The target is LolD, the bacterial lipoprotein-releasing system ATP-binding protein: MITIKGVKKNYGNTSVLKGIDATISKGDFITLVGASGAGKSTLLHLIAGLDTSTDGSIKFNGISLEDMTKSDLNTFRNSHVGLVFQFHNLLPELTALENTTLPKWIGGSMDDQAKARALELLELLGIADRADHLPSELSGGEQQRVALARALMNEPEILLADEPTGNLDSANAQAVHELLINLNEKFGQTIVVVTHNEALASLGNRHWKMTDGSLLQS

The starting binder is a nanobody, numbered sequentially along its chain: QLQLQESGPGLVKPSETLSLTCTVSGGSTNFRYSILGWIRQPPGKGLEWIGHIYGGENTYYNPSLENRVTISVDTSKNQFSLKLSSVTAADTAVYYCARATIASDDFDHRGQGTLVTVSS

In silico complex, binder last:
Amino acid sequence: MITIKGVKKNYGNTSVLKGIDATISKGDFITLVGASGAGKSTLLHLIAGLDTSTDGSIKFNGISLEDMTKSDLNTFRNSHVGLVFQFHNLLPELTALENTTLPKWIGGSMDDQAKARALELLELLGIADRADHLPSELSGGEQQRVALARALMNEPEILLADEPTGNLDSANAQAVHELLINLNEKFGQTIVVVTHNEALASLGNRHWKMTDGSLLQS
Amino acid sequence: QLQLQESGPGLVKPSETLSLTCTVSGGSTNFRYSILGWIRQPPGKGLEWIGHIYGGENTYYNPSLENRVTISVDTSKNQFSLKLSSVTAADTAVYYCARATIASDDFDHRGQGTLVTVSS
Repeated sequence: MITIKGVKKNYGNTSVLKGIDATISKGDFITLVGASGAGKSTLLHLIAGLDTSTDGSIKFNGISLEDMTKSDLNTFRNSHVGLVFQFHNLLPELTALENTTLPKWIGGSMDDQAKARALELLELLGIADRADHLPSELSGGEQQRVALARALMNEPEILLADEPTGNLDSANAQAVHELLINLNEKFGQTIVVVTHNEALASLGNRHWKMTDGSLLQS
Repeated sequence: QLQLQESGPGLVKPSETLSLTCTVSGGSTNFRYSILGWIRQPPGKGLEWIGHIYGGENTYYNPSLENRVTISVDTSKNQFSLKLSSVTAADTAVYYCARATIASDDFDHRGQGTLVTVSS
């Protein structure tokens, strides 16, 4: 699915990624750990097509992200990548249902089928009774479930999560961990999770550790 | 808005295959993130779980039935099906199709049910 070859990332004189080589296979559940500032979020953002490497290549199904135009990268992110962040970034003026459908609006394919799918995703994730609520009316755990529903809306080939339970209490964090396990084990969703949560870091079939811009794979 | 409707023969002979179809309407046409399943209620008994299919591909069956049961999906018709082979009178029951959530064996949406009698 994804091939990472010799990827480097610099910000001015600061070297953040120092040559990353890795592969991501369909159905993988990869946990990425390491100290703050080690480069974890930087690597995740490069894989997501949110930023551009300084050197090396990232290929998605044999197509290099570095060769894509800005328009092609936007289509890549909208169509193939689901993103979940520590801070969910829900639009405060939109309901849970409306936030969930955003990827279809952005991609130009919003219709009655998209709305039905969004309701089904909210139901799958146990928050259908909150579909008409604004983010200010949702708990942090409920907000993350909406963000997860939104991330799944376009049936992404890969789900990328950056500290997805970092703002949640232990009960809500455990509930989100169970959702991620089921998405991978039952639905075959490819997942890469950046986390320092020990329980979440112990999950998955592959474990990556980042130290000072270098990746160790186990 | 989501509706599930069972269809199929109400009478099946012993040793034959019970075959039921569930038609899903009022929902999306894509089962990628759907948990679909079958349950049954034998006369005078409680509900019995038969199995689930996740995303139209991954199946999990009740261990007591797993060697006789097949659940499959036809996305082009918004349908999923149950086949139960080598039936006996013990398989006489009301059969329900249903849709579940990730977190449990609870079925949030269930059809009205269809009685299937196994008799000569």

All structures and outcomes here are computational predictions, not measurements.

## Step 1: Y33L+D108N

Does the Y33L+D108N variant bind the target less well than the starting nanobody, our first baseline?

Prediction: Yes, less well. In the baseline, binder Y33 lies against target L121, L152, E155, L183 and F187 and hydrogen-bonds to Q189, while binder D108 sits near the like-charged target E123. The variant cannot be placed reliably. Losing the ring and hydroxyl may outweigh any relief of repulsion, though the two effects are not separated. Neither replacement is kept.

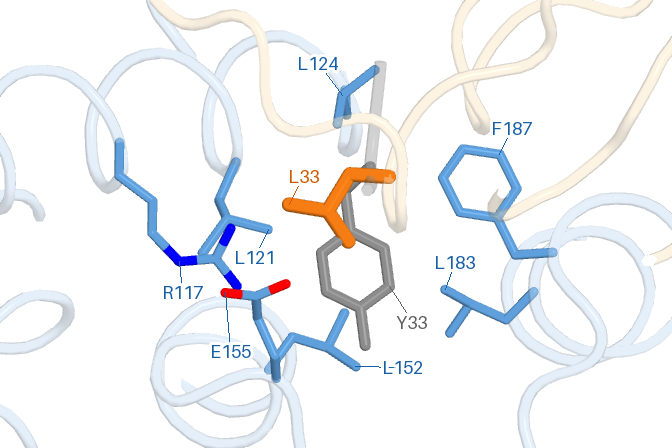
Y33L among target L121, L152 and F187, with the old side chain gray, the new one orange and target residues blue. Each close-up shows one of several predicted models, with close polar atoms joined by dashes; the text counts only contacts that most of the models share.

## Step 2: T101G+I102L+A103V

How does T101G+I102L+A103V alter the interaction with the target?

Prediction: The interaction is enhanced. In the binder's CDR3 loop, L102 keeps the backbone hydrogen bond to target L124 and adds target L183 to its packing. Binder V103 reaches target L125 and G126, where alanine had no lasting contact, while G101 gives up threonine's packing against target E123. Fuller hydrophobic contact plausibly helps, but the credit belongs to the trio, which enters the baseline.

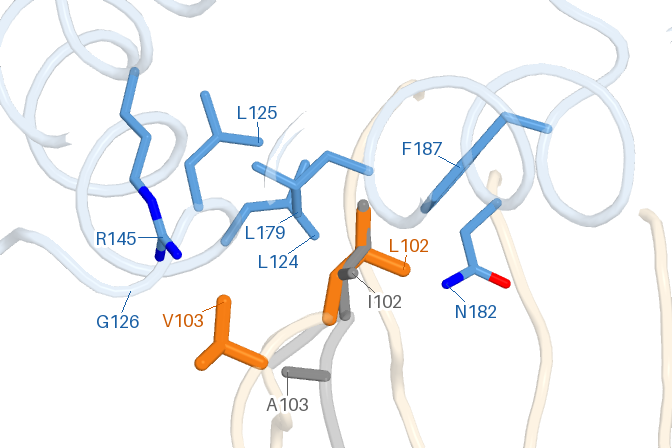
I102L and A103V beside target L124, L125, G126 and F187.

## Step 3: R32S+V103I

Can R32S+V103I be regarded as beneficial for engaging the target?

Prediction: No, it is highly detrimental. Binder R32, in CDR1, rests against target E155 and F187 and hydrogen-bonds to the latter's backbone. Serine probably lacks the reach for this, and isoleucine adds bulk where binder V103 meets target L125 and G126. With no dependable model of the new complex, the cause stays open. The baseline stands.

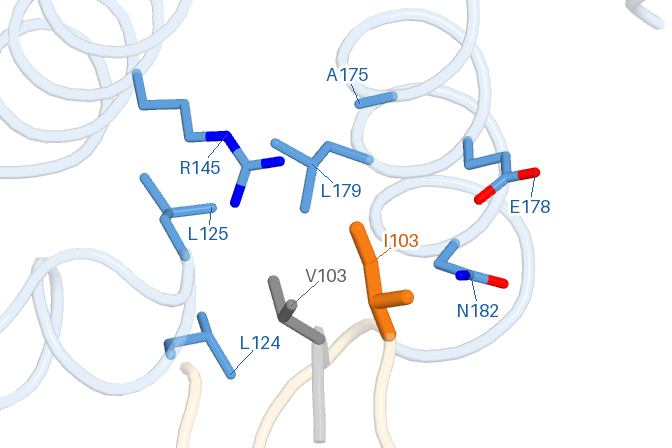
V103I near target L125, E178, L179 and N182.

## Step 4: S28T+L102P

What effect does S28T+L102P have on affinity?

Prediction: Affinity decreases sharply. In the baseline, binder S28 hydrogen-bonds to target E120, and binder L102 pairs its backbone with that of target L124. No trustworthy arrangement emerges for the variant. Proline has no amide hydrogen and restricts the backbone, so it is the likelier culprit, although threonine may contribute. Both are dropped.

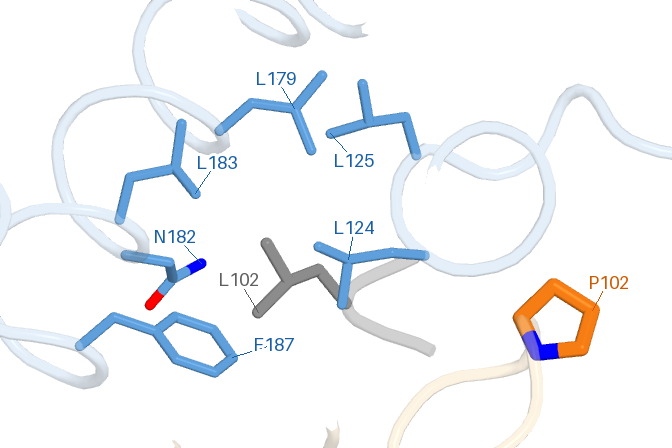
L102P laid onto the earlier design's pose, with target L124, L179, L183 and F187.

## Step 5: R99D+D108A+H109R

Is the R99D+D108A+H109R variant a stronger binder?

Prediction: No, it is far weaker. Binder R99 forms salt bridges with target E120 and E123, binder H109 hydrogen-bonds to that same E123, and binder D108 now has no regular partner. The variant's placement is uncertain, but turning a positive charge negative beside two glutamates would be expected to repel them. The trio is set aside without our knowing each member's share.

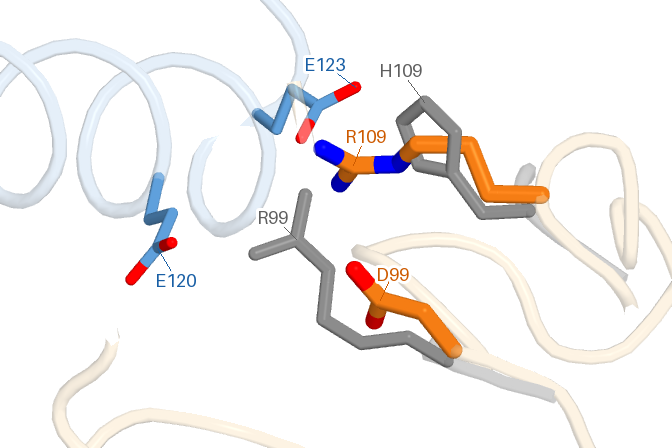
R99D and H109R laid onto the earlier design's pose, with target E120 and E123.

## Step 6: N30R+S34L

Does the N30R+S34L variant bind less well than the baseline?

Prediction: No, it binds better. Binder R30 only grazes target E155, losing asparagine's hydrogen bond, while binder L34 settles against target E120, where serine merely brushed target F187. Nearby contacts change too: binder F31 gains packing with target R117 and E120, and binder S28 loses its packing with target A116 and R117. The benefit may come from this reseating of CDR1, since no new salt bridge appears. Both replacements are carried forward.

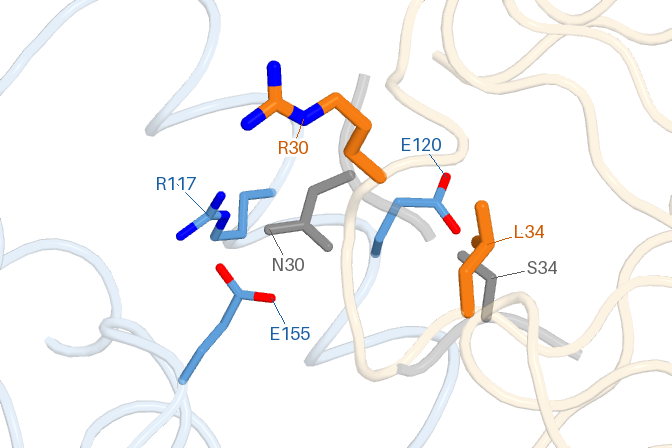
N30R and S34L with target R117, E120 and E155.

## Step 7: Y60N

How does Y60N change the interaction between binder and target?

Prediction: The interaction is enhanced. Binder Y60, in CDR2, lies against target K186 in the starting design, but by now it has no persistent contact, and asparagine makes none either. The contacts do not explain the gain. Y60N joins the baseline.

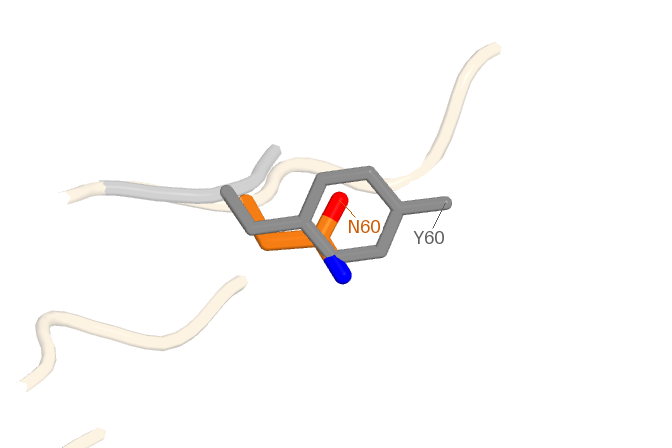
Y60N, with no target residue close enough to be drawn.

## Step 8: F31Y+Y33F+L102I

Is F31Y+Y33F+L102I beneficial for engagement of the target?

Prediction: No, it is very detrimental. Binder F31 gains a hydroxyl where it fits against target R117, E120, L121 and E155. Binder Y33 loses the hydroxyl that can bond to target Q189, and binder L102 has its branch moved nearer the backbone. Each change looks conservative, yet together they leave no convincing bound arrangement, suggesting a close fit at one or more sites. None is retained.

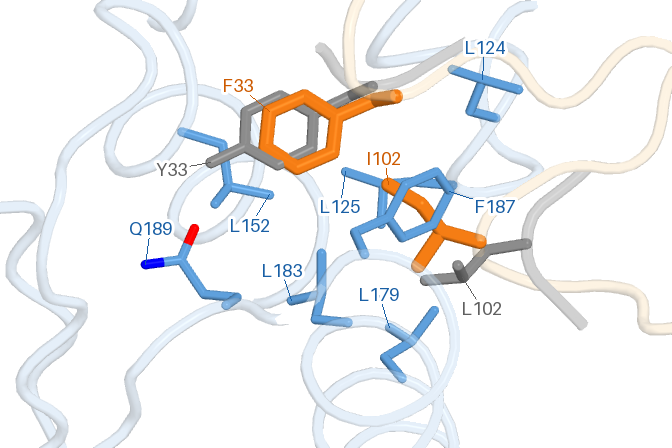
L102I and Y33F with target L124, L152, L183, F187 and Q189.

## Step 9: R32F+G55I

What does R32F+G55I do to affinity for the target?

Prediction: Affinity falls steeply. By now binder R32 hydrogen-bonds to target Q189 and to the backbone of target P156 and F187, which a phenyl ring cannot do. Binder G55 just skims target F187, so isoleucine might crowd that spot. Either explanation is tentative because the variant has no well-defined position on the target. We keep the baseline.

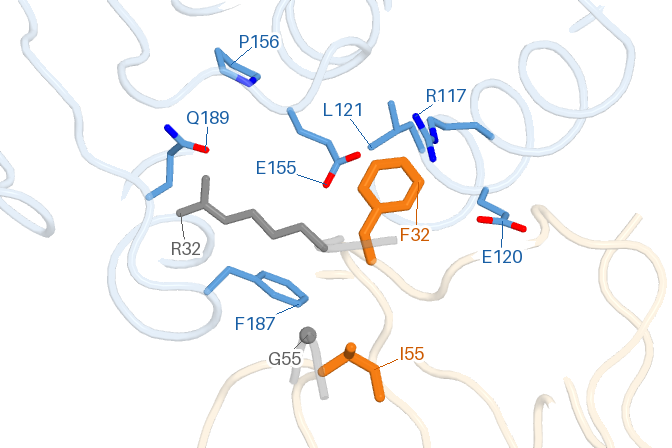
R32F and G55I with target E155, P156, F187 and Q189.

## Step 10: L34F

Does L34F make a stronger binder?

Prediction: No, a weaker one. Binder L34 leans on target E120, whereas phenylalanine leaves that contact and only brushes target F187. Binder N58 also loses its hydrogen bond to the backbone of target K186. The larger, rigid ring seems to fit less well, and leucine stays.

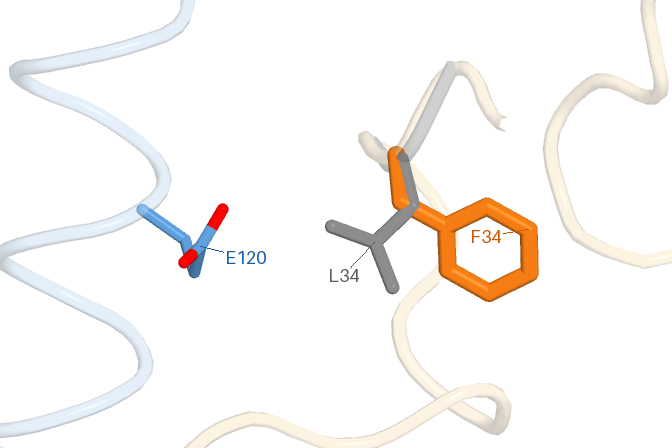
L34F beside target E120.

## Step 11: L34E

Does the L34E variant bind less well than the baseline?

Prediction: Yes, much less well. Leucine's packing against target E120 gives way to two negative charges close together, and binder V103 loses contact with target N182. Repulsion is a reasonable explanation for a penalty larger than that of neutral phenylalanine. Leucine again stays.

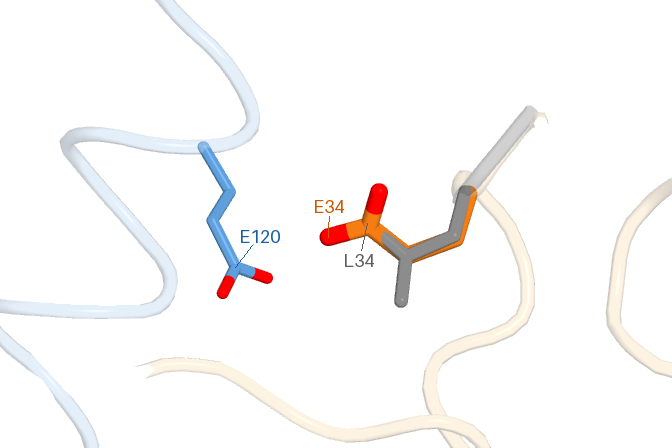
L34E beside target E120.

## Step 12: L34V+L102I+S104G

How does L34V+L102I+S104G affect the interaction?

Prediction: The interaction is greatly diminished. Binder V34 meets target L124 instead of E120. Binder I102 keeps its backbone bond to target L124 but trades packing with L179 and N182 for L125, and binder G104 scarcely reaches target K186. Despite some new contacts elsewhere, binder R32 loses its bond to target F187, and binder I35 and Y54 lose some packing. The damage appears spread across the interface, and all three replacements are discarded.

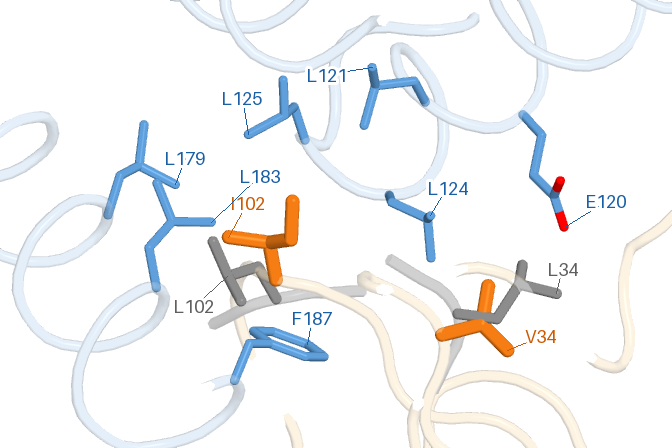
L102I and L34V with target E120, L124, L125 and L179.

## Step 13: L102I+V103N

Can L102I+V103N be counted as beneficial for binding?

Prediction: No, it is strongly detrimental. In the present baseline, binder V103 packs against target E178, L179 and N182. Asparagine offers only a hydrogen bond to that N182, and binder I102 also lets go of target L179. A polar bond seems poor compensation for the lost nonpolar contact, although neither replacement is tested alone. The baseline is unchanged.

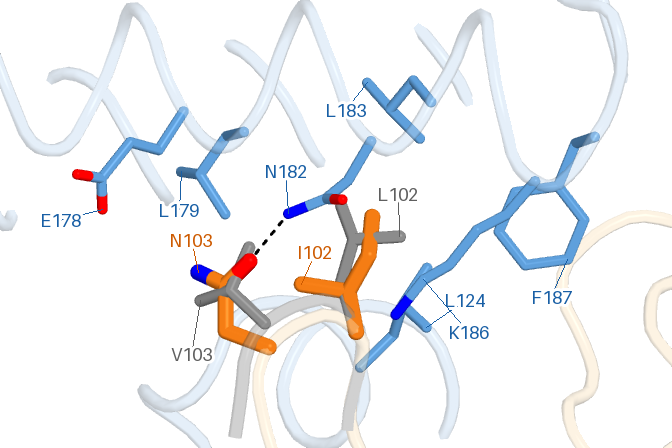
L102I and V103N with target E178, L179, N182 and L183.

## Step 14: Y54E+L102W

How does affinity respond to Y54E+L102W?

Prediction: Affinity drops a great deal. Binder E54 forms a salt bridge with target K186 but loses tyrosine's contact with target F187. Binder W102 reaches target L121 and L152, yet forfeits the backbone bond to target L124. The nanobody shifts, and its F31 loses target R117, L121 and E155. Tryptophan's bulk may force this movement, showing how attractive new contacts can come at the expense of established ones. The pair is not kept.

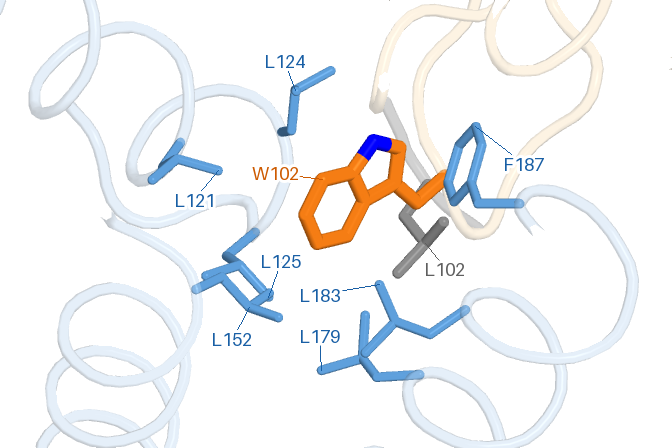
L102W among target L121, L124, L152 and F187.

## Step 15: G101D

Is the G101D variant a stronger binder?

Prediction: No, it is much weaker. Binder G101 makes only glancing contact with target E123 and L124. Aspartate packs against that L124, but binder L102 loses its backbone bond to target K186, and binder V103 exchanges target E178 and L179 for G126. A side chain here may reshape the loop, and its charge may be unwelcome near target E123. Glycine remains.

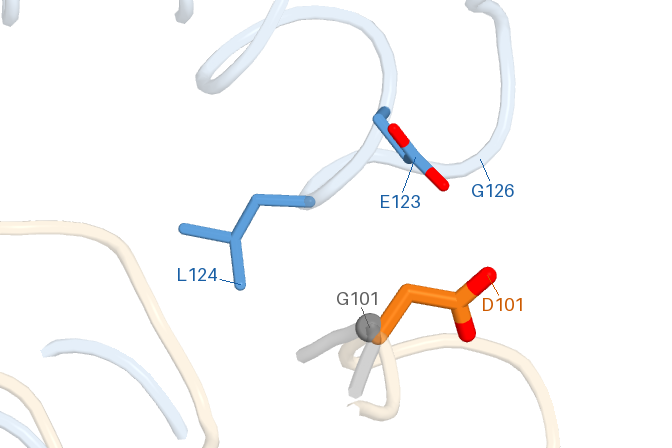
G101D with target E123, L124 and G126.

## Step 16: G101L+L102I

Does the G101L+L102I variant bind less well than the baseline?

Prediction: Yes, far less well. Leucine adds bulk where binder G101 passes target E123 and L124, and isoleucine alters the well-packed neighbouring position. The variant cannot be positioned with confidence. The result fits a need for glycine's small size or flexibility, but L102I could also be responsible. Neither is adopted.

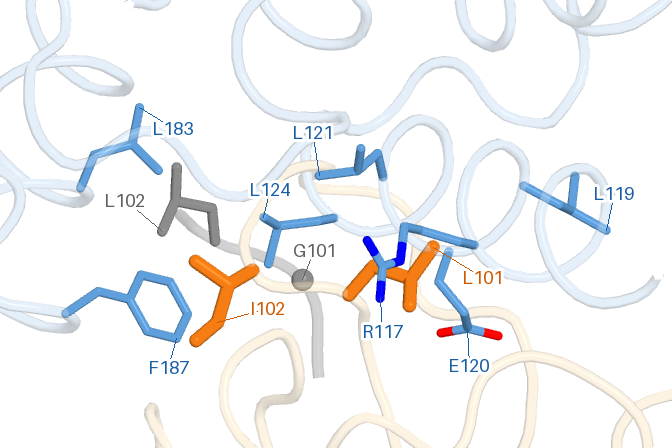
L102I and G101L laid onto the earlier design's pose, with target E120, L124, L183 and F187.

## What this target wants

The best design carries N30R+S34L+Y60N+T101G+I102L+A103V and is predicted to bind far better than the starting nanobody, with moderate confidence in its modelled interface.

Its sequence is: QLQLQESGPGLVKPSETLSLTCTVSGGSTRFRYLILGWIRQPPGKGLEWIGHIYGGENTNYNPSLENRVTISVDTSKNQFSLKLSSVTAADTAVYYCARAGLVSDDFDHRGQGTLVTVSS

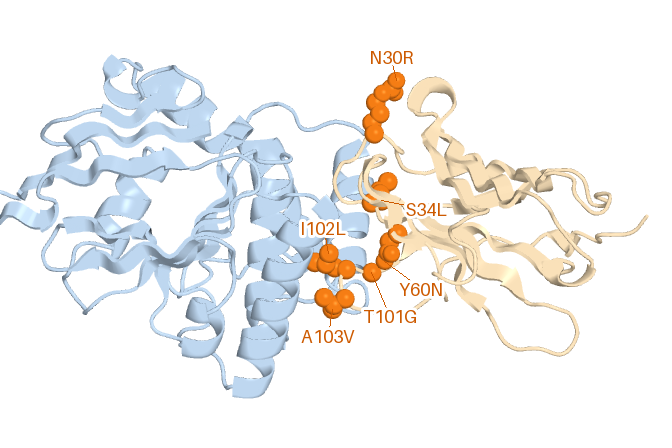
The whole final complex, with the target pale blue, the binder pale orange and side chains that differ from the start as orange spheres.

The predictions favor a binder that covers the target's hydrophobic patch of L121, L124, L152, L179, L183 and F187 while pairing with the polar groups around it. In the binder's CDR1, that means aromatic F31 and Y33, the long hydrogen-bond donor R32, and leucine at 34 in preference to phenylalanine or glutamate. Binder I35 and Y54 add packing on target F187, and binder N58 bonds to the backbone of target K186. Asparagine is favored over tyrosine at binder position 60, for no evident structural reason.

In CDR3, the favored binder has positive R99 facing target E120 and E123, glycine at 101, leucine at 102 with its backbone bonded to target L124, and a compact hydrophobic valine at 103. Every variant that changes binder L102 fares far worse, though always alongside other replacements; only positions 34, 60 and 101 are tested singly.

The predictions argue against acidic side chains near the target's two glutamates, against stripping the hydrogen-bonding groups from binder R32 and Y33, and against proline or extra bulk where CDR3 meets target L124.